The target is a rhodanese domain-containing protein from Deinococcus.

Target sequence: MPEAVAYSAPMPLPEGVTVIDLRPPELRFAQPLEKLTALPVLAVSLQQIEDGAHGLNPQTGPLLVICERGVRSGLAAKYLRADGLDAVAYPGGVPALLREVGSG

Starting minibinder sequence: HEEEEEELEEEIRELIELINRLMDSKHNYKKFLKKNRSLFRKAFEAFDDGDNRAALEYYRQILEEMRKFAAQ

Structure prediction before any mutation:
Amino acid sequence: MPEAVAYSAPMPLPEGVTVIDLRPPELRFAQPLEKLTALPVLAVSLQQIEDGAHGLNPQTGPLLVICERGVRSGLAAKYLRADGLDAVAYPGGVPALLREVGSG
Amino acid sequence: HEEEEEELEEEIRELIELINRLMDSKHNYKKFLKKNRSLFRKAFEAFDDGDNRAALEYYRQILEEMRKFAAQ
């Protein structure tokens, strides 16, 4: 499928993933993702992922990386995949997730 | 005016997709990411700040660096 014109749209969270929240503490505390999903949520920064100091491994399972706009998460997912992990980014970030859970 | 900003954002996302596809064709793309860490940071910070013209320019610079990397 060509992705050239596709932009962030609300998508339901896939089952069986662990959510990686890249956002800084102030944003995480203002809108905890744990209140939006029953999936496991881990806070890991882009810097930790860039440095290989993330502590994740294949036993964590498939990873869904979320940030504010979907760009940092895309970069983080590429780093994680280079480390051998099954990681994808959530398009559109937290605003898209909020629209999805609001059925809007 | 808003249409122009939407066009710039679309162009930026298309450029990111192109850069990602080019990286996927290289077994050592992590080396590229680390080498250009500062430039990637400038790019996504400009985009997050809504400075789409700066973001576009930074992502164009990333593409130029990818072409140099691929040529080595």

All structures and effects on binding described here are predictions, not measurements, and may be mistaken.

Trial 1 made the mutation R37F in the binder's second helix, where the arginine lay against target E50 and formed salt bridges with both E50 and D51. The variant was predicted to bind far more weakly than the starting design and could not be placed reliably on the target. Phenylalanine probably left the two carboxylates without the positive partner they had shared.

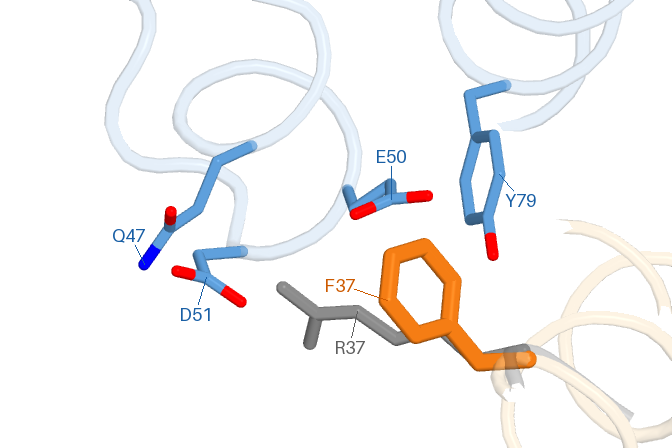
R37F overlaid on the earlier pose near target E50 and D51, with the old side chain gray, the new one orange and target residues blue. Throughout, dashed lines are the polar contacts of just the one model drawn; the discussion ignores those that don't recur across predictions.

Trial 2 combined L33Y/R41E in helix 2. Binder L33 rested on target L75 and Y79, with a backbone hydrogen bond to the latter, while binder R41 paired with target E50. This variant came out far behind in the prediction, with no dependable binding geometry. Repulsion between glutamates and crowding by the tyrosine were both plausible, but their effects could not be separated.

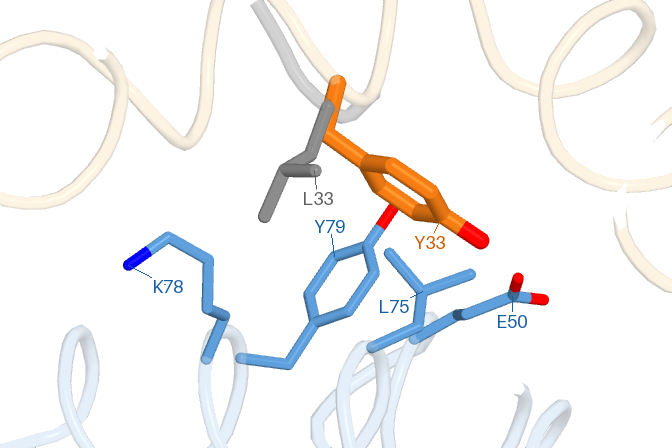
L33Y overlaid on the earlier pose, with target L75, K78 and Y79.

Trial 3 tested R13D in helix 1, replacing an arginine that sat near another positive residue, target R69. The mutation was expected to reduce affinity. D13 made no lasting contact, binder E9 lost its salt bridge to target R69, and binder Y29 lost its hydrogen bond to the backbone of target A82. Reversing an apparently unfavorable charge seemed to unsettle other parts of the interface.

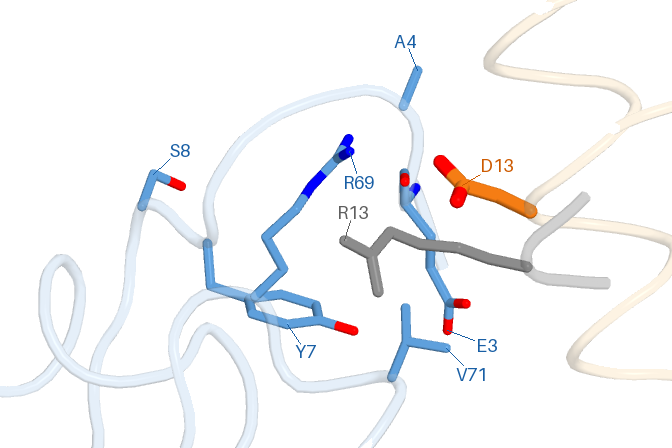
R13D with target Y7, S8, R69 and V71.

In trial 4, E45D/F47Y changed helix 2. Binder E45 only grazed target R72, whereas binder F47 lay against target R69 and V71 and made a backbone hydrogen bond to R69. The pair was predicted to bind much more weakly, and its position on the target was uncertain. The closer contacts of F47 made its replacement the likelier cause.

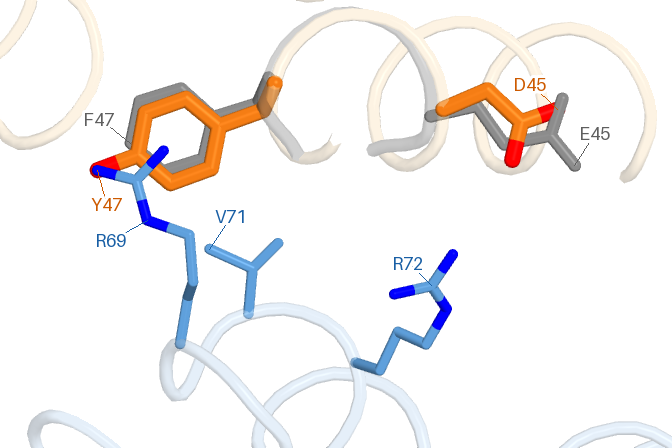
E45D/F47Y superimposed on the earlier pose, with target R69, V71 and R72.

Trial 5, F40N/R41F, replaced the helix 2 residues that covered target L75 and bridged to target E50, respectively. A large reduction in affinity was expected, and no clear complex emerged. Making a hydrophobic contact polar could have been costly, as could removing a salt bridge.

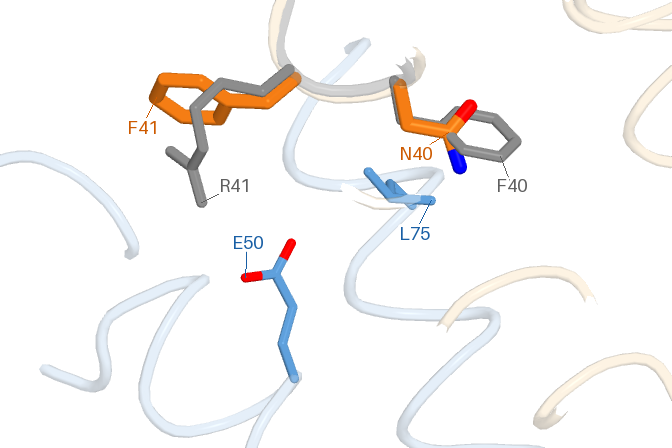
F40N/R41F set on the earlier pose, with target E50 and L75.

Trial 6 introduced F47Y/Y59I, altering the ring against target R69 and V71 along with a helix 3 tyrosine that just brushed V71. It came out far behind in the prediction and had no settled placement. F47Y was common to this variant and that of trial 4, although neither isolated it.

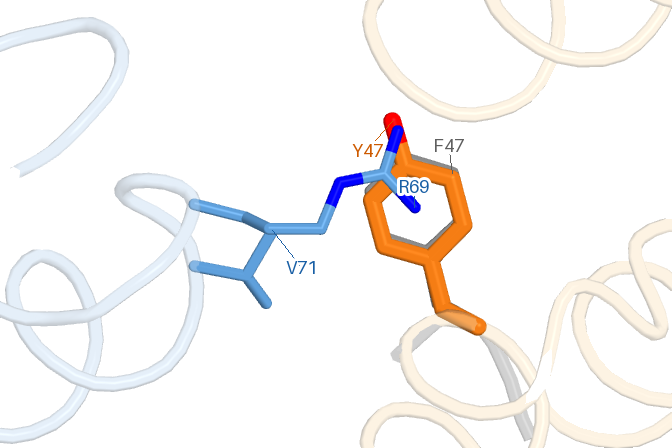
F47Y overlaid on the earlier pose, with target R69 and V71.

Trial 7 made F47Y alone, at the same contact with target R69 and V71. The variant was predicted to bind far more weakly, again without a reliable pose. One added hydroxyl was thus enough to harm the starting design, perhaps because its interface could not easily accommodate a polar group there.

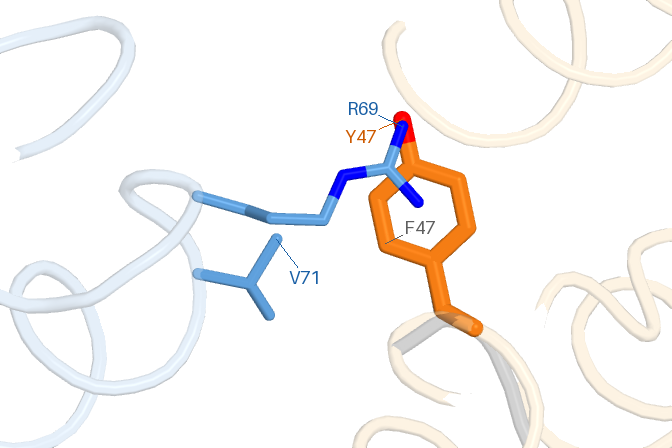
The single mutation F47Y on the earlier pose, beside target R69 and V71.

Trial 8, R37Y, returned to the arginine that bridged target E50 and D51. This mutation was expected to reduce affinity sharply, and the binding geometry was left unresolved. Tyrosine can donate a hydrogen bond, but like phenylalanine it lacks the positive charge that this acidic patch seemed to require.

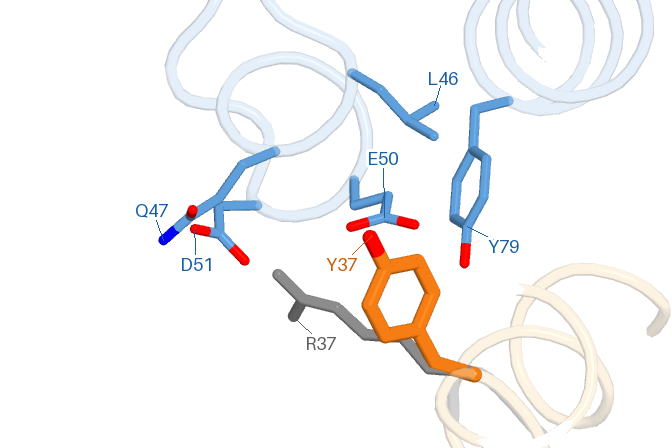
R37Y superimposed on the earlier pose, with target Q47, E50, D51 and Y79.

Trial 9 tested E10R/F47Y. Binder E10 in helix 1 had no regular partner on the target, while binder F47 touched target R69 and V71. In the prediction, the variant fell far behind, with no trustworthy pose. The charge reversal evidently did not compensate for the tyrosine.

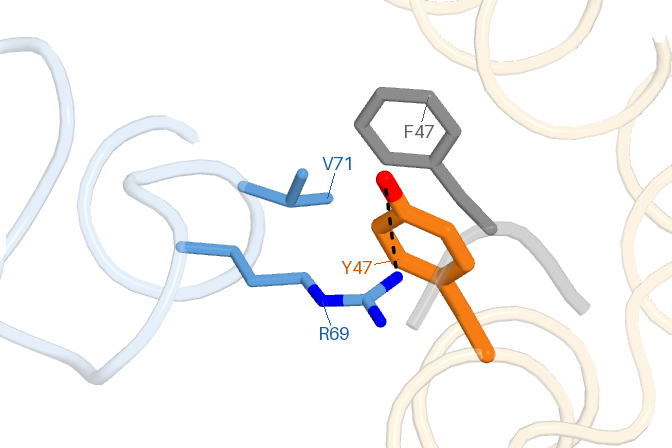
F47Y with target R69 and V71.

Trial 10 made R41K, exchanging one positive side chain for another at the salt bridge to target E50. Binding was predicted to be much weaker, so the starting sequence remained the best design so far. No reliable contacts were available to explain this, but lysine may have lacked the reach or the hydrogen-bonding geometry of arginine.

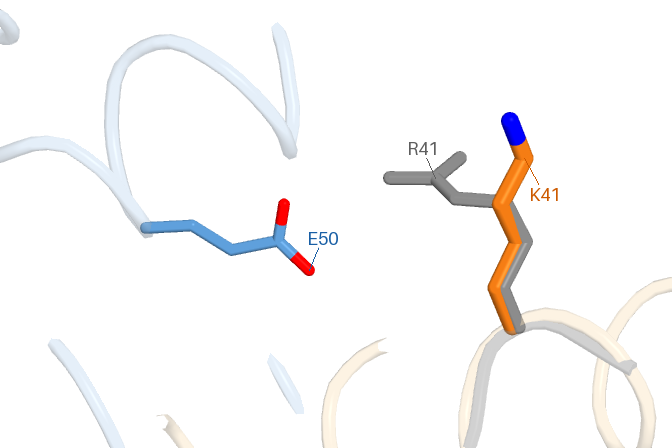
R41K set on the earlier pose, beside target E50.

Trial 11 combined F44V/N52Y. Binder F44 in helix 2 lay against target L46, R72 and L75, and binder N52 in helix 3 made no persistent contact. The variant was predicted to bind more tightly and became the best design so far, with both mutations carried forward. V44 kept target R72 and L75 and touched V71 in place of L46, while Y52 formed a hydrogen bond to target R69. Binder Y29 lost its hydrogen bond to target A82, and binder K30 no longer rested on target Y79. The smaller valine may have let the helix seat better, and the tyrosine may have added an anchor, but neither could be credited alone.

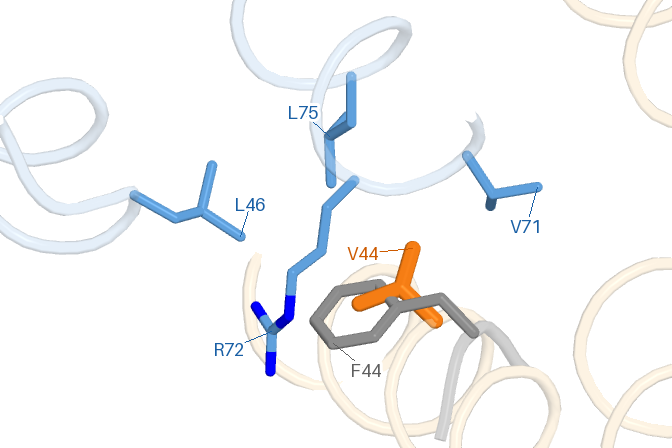
F44V among target L46, V71, R72 and L75.

Trial 12 added M23R in helix 1, where methionine leaned on target K78. It came out far behind the best design so far in the prediction. R23 sat close to target R81, binder D24 lost its salt bridge to target K78, and binder Y29 lost both its packing and its hydrogen bond there. New contacts from binder N20 to target K78 and from binder D48 to target R72 did not make up the difference. Adding positive charge to a basic patch probably disturbed the fit around the lysine.

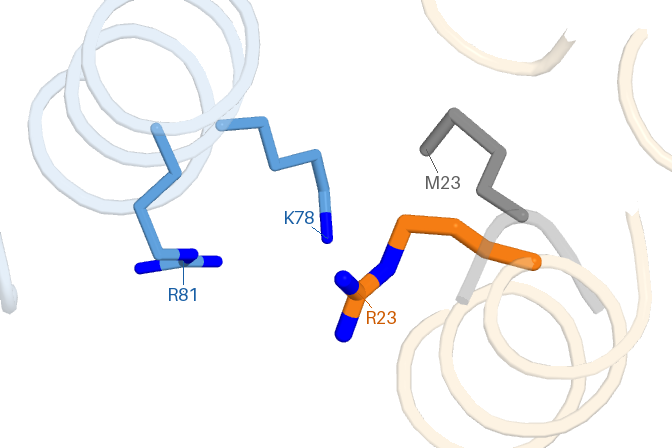
M23R with target K78 and R81.

In trial 13, N20D/K42A changed a helix 1 asparagine that touched target K78 and a helix 2 lysine with no stable target contact. Predicted affinity was essentially unchanged, and the pair was not kept. D20 still lay against target K78 without forming a salt bridge, and A42 stayed out of contact, which may explain the lack of effect.

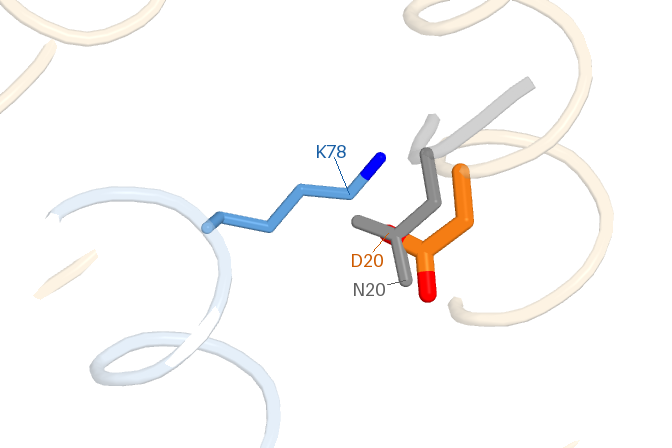
N20D beside target K78.

Trial 14, Y52E, replaced the tyrosine that hydrogen-bonded to target R69. The variant came out about level in the prediction, so Y52 stayed. E52 made a salt bridge to target R69, but hydrogen bonds from binder Y29 and L33 to target K78 and Y79, respectively, disappeared. Either side chain seemed able to engage the arginine, and any gain from charge may have been offset by those losses.

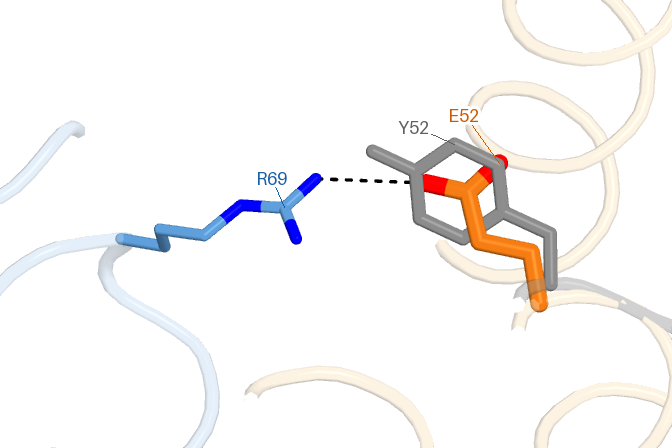
Y52E beside target R69.

Trial 15 applied E45D/F47Y to the design carrying V44 and Y52. As before, binder E45 skimmed target R72, and binder F47 contacted target R69 and V71. The variant was predicted to bind about as tightly as the best design so far and was not adopted. D45 formed a salt bridge with target R72 and Y47 preserved the phenylalanine's contacts, while binder Y29 lost its hydrogen bond to target K78. The same pair had been very damaging in trial 4, so F44V/N52Y had apparently made the interface more tolerant. A mutation's effect can depend heavily on its background.

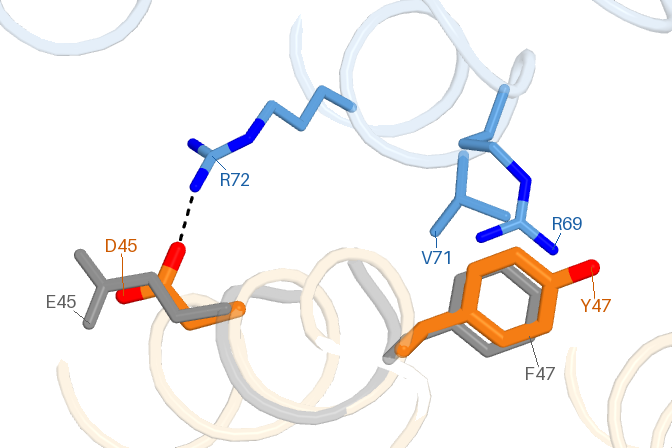
E45D/F47Y with target R69, V71 and R72.

Trial 16 tested R13F/L33G. Binder R13 now hydrogen-bonded to the backbone of target R69, despite their like charges, and binder L33 lay against target K78 and Y79, with a backbone hydrogen bond to Y79. The pair was expected to reduce affinity greatly, and no credible arrangement on the target emerged. Phenylalanine could not supply the arginine's hydrogen bond, while glycine removes packing and tends to destabilize helices, so either may have contributed.

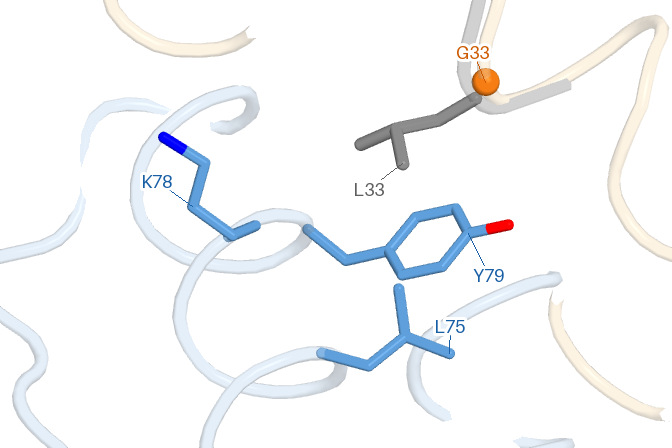
L33G overlaid on the earlier pose, with target L75, K78 and Y79.

Trial 17, R37D/F40V, changed the arginine paired with target E50 and D51 and the phenylalanine over target L75. The variant was predicted to bind far more weakly and lacked a well-defined pose. An aspartate facing two carboxylates was a likely cause, consistent with the other losses of R37, although the valine's share remained unknown.

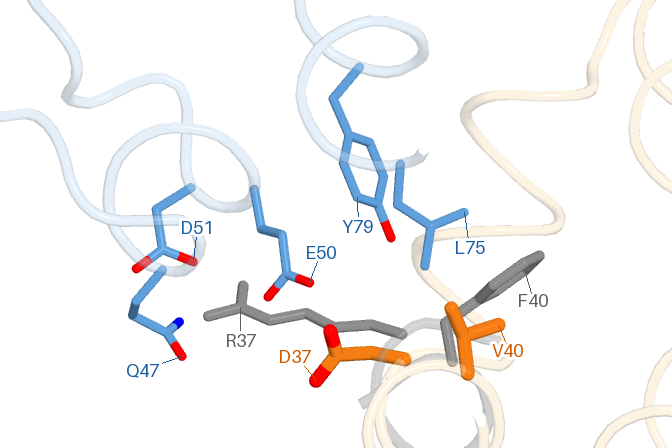
R37D/F40V with target E50, D51 and L75.

Trial 18 made F40L alone, at the same contact with target L75. This mutation was expected to enhance affinity and was kept. L40 still rested on target L75, and binder Y29 lost its hydrogen bond to the backbone of target K78. The contacts did not explain the gain, though a smaller hydrophobic side chain may have fitted more comfortably.

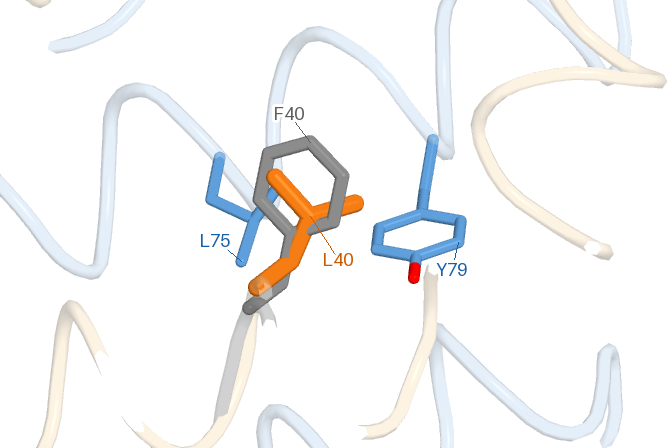
F40L with target L75 and Y79.

The best design overall carried F40L/F44V/N52Y. It was predicted to bind far more tightly than the starting design, with a confidently modelled interface.

Final sequence: HEEEEEELEEEIRELIELINRLMDSKHNYKKFLKKNRSLLRKAVEAFDDGDYRAALEYYRQILEEMRKFAAQ

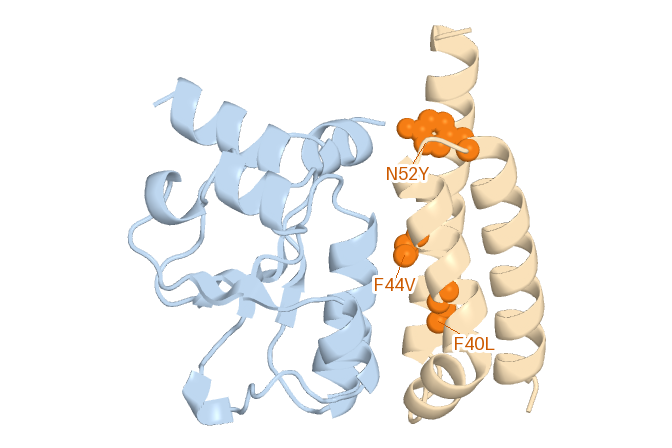
The final complex, with the target pale blue, the binder pale orange and the side chains of F40L/F44V/N52Y as orange spheres.

For this target, the predictions favored a hydrophobic center bordered by matched charges, presented mostly by helix 2. Binder I16, L40, V44 and F47 covered the patch formed by target V71 and L75. Leucine was preferred to phenylalanine at position 40, and valine at 44 was favored together with tyrosine at 52, where glutamate served about equally well as a partner for target R69. Binder N20, M23, Y29 and L33 supplied the packing around target K78, Y79 and A82.

Among the charges, the predictions favored arginine at binder positions 37 and 41, facing the acidic patch of target E50 and D51, and preferred it to aspartate at 13. Binder E9, D24, K30 and D48 paired with target R69, K78, D83 and R72, respectively, but were never varied. The changes to avoid were aromatic residues at binder position 37, even a conservative lysine at 41, and arginine at 23 beside target R81. Phenylalanine was the safer choice at 47, since tyrosine was tolerated only in a variant that also carried V44, D45 and Y52.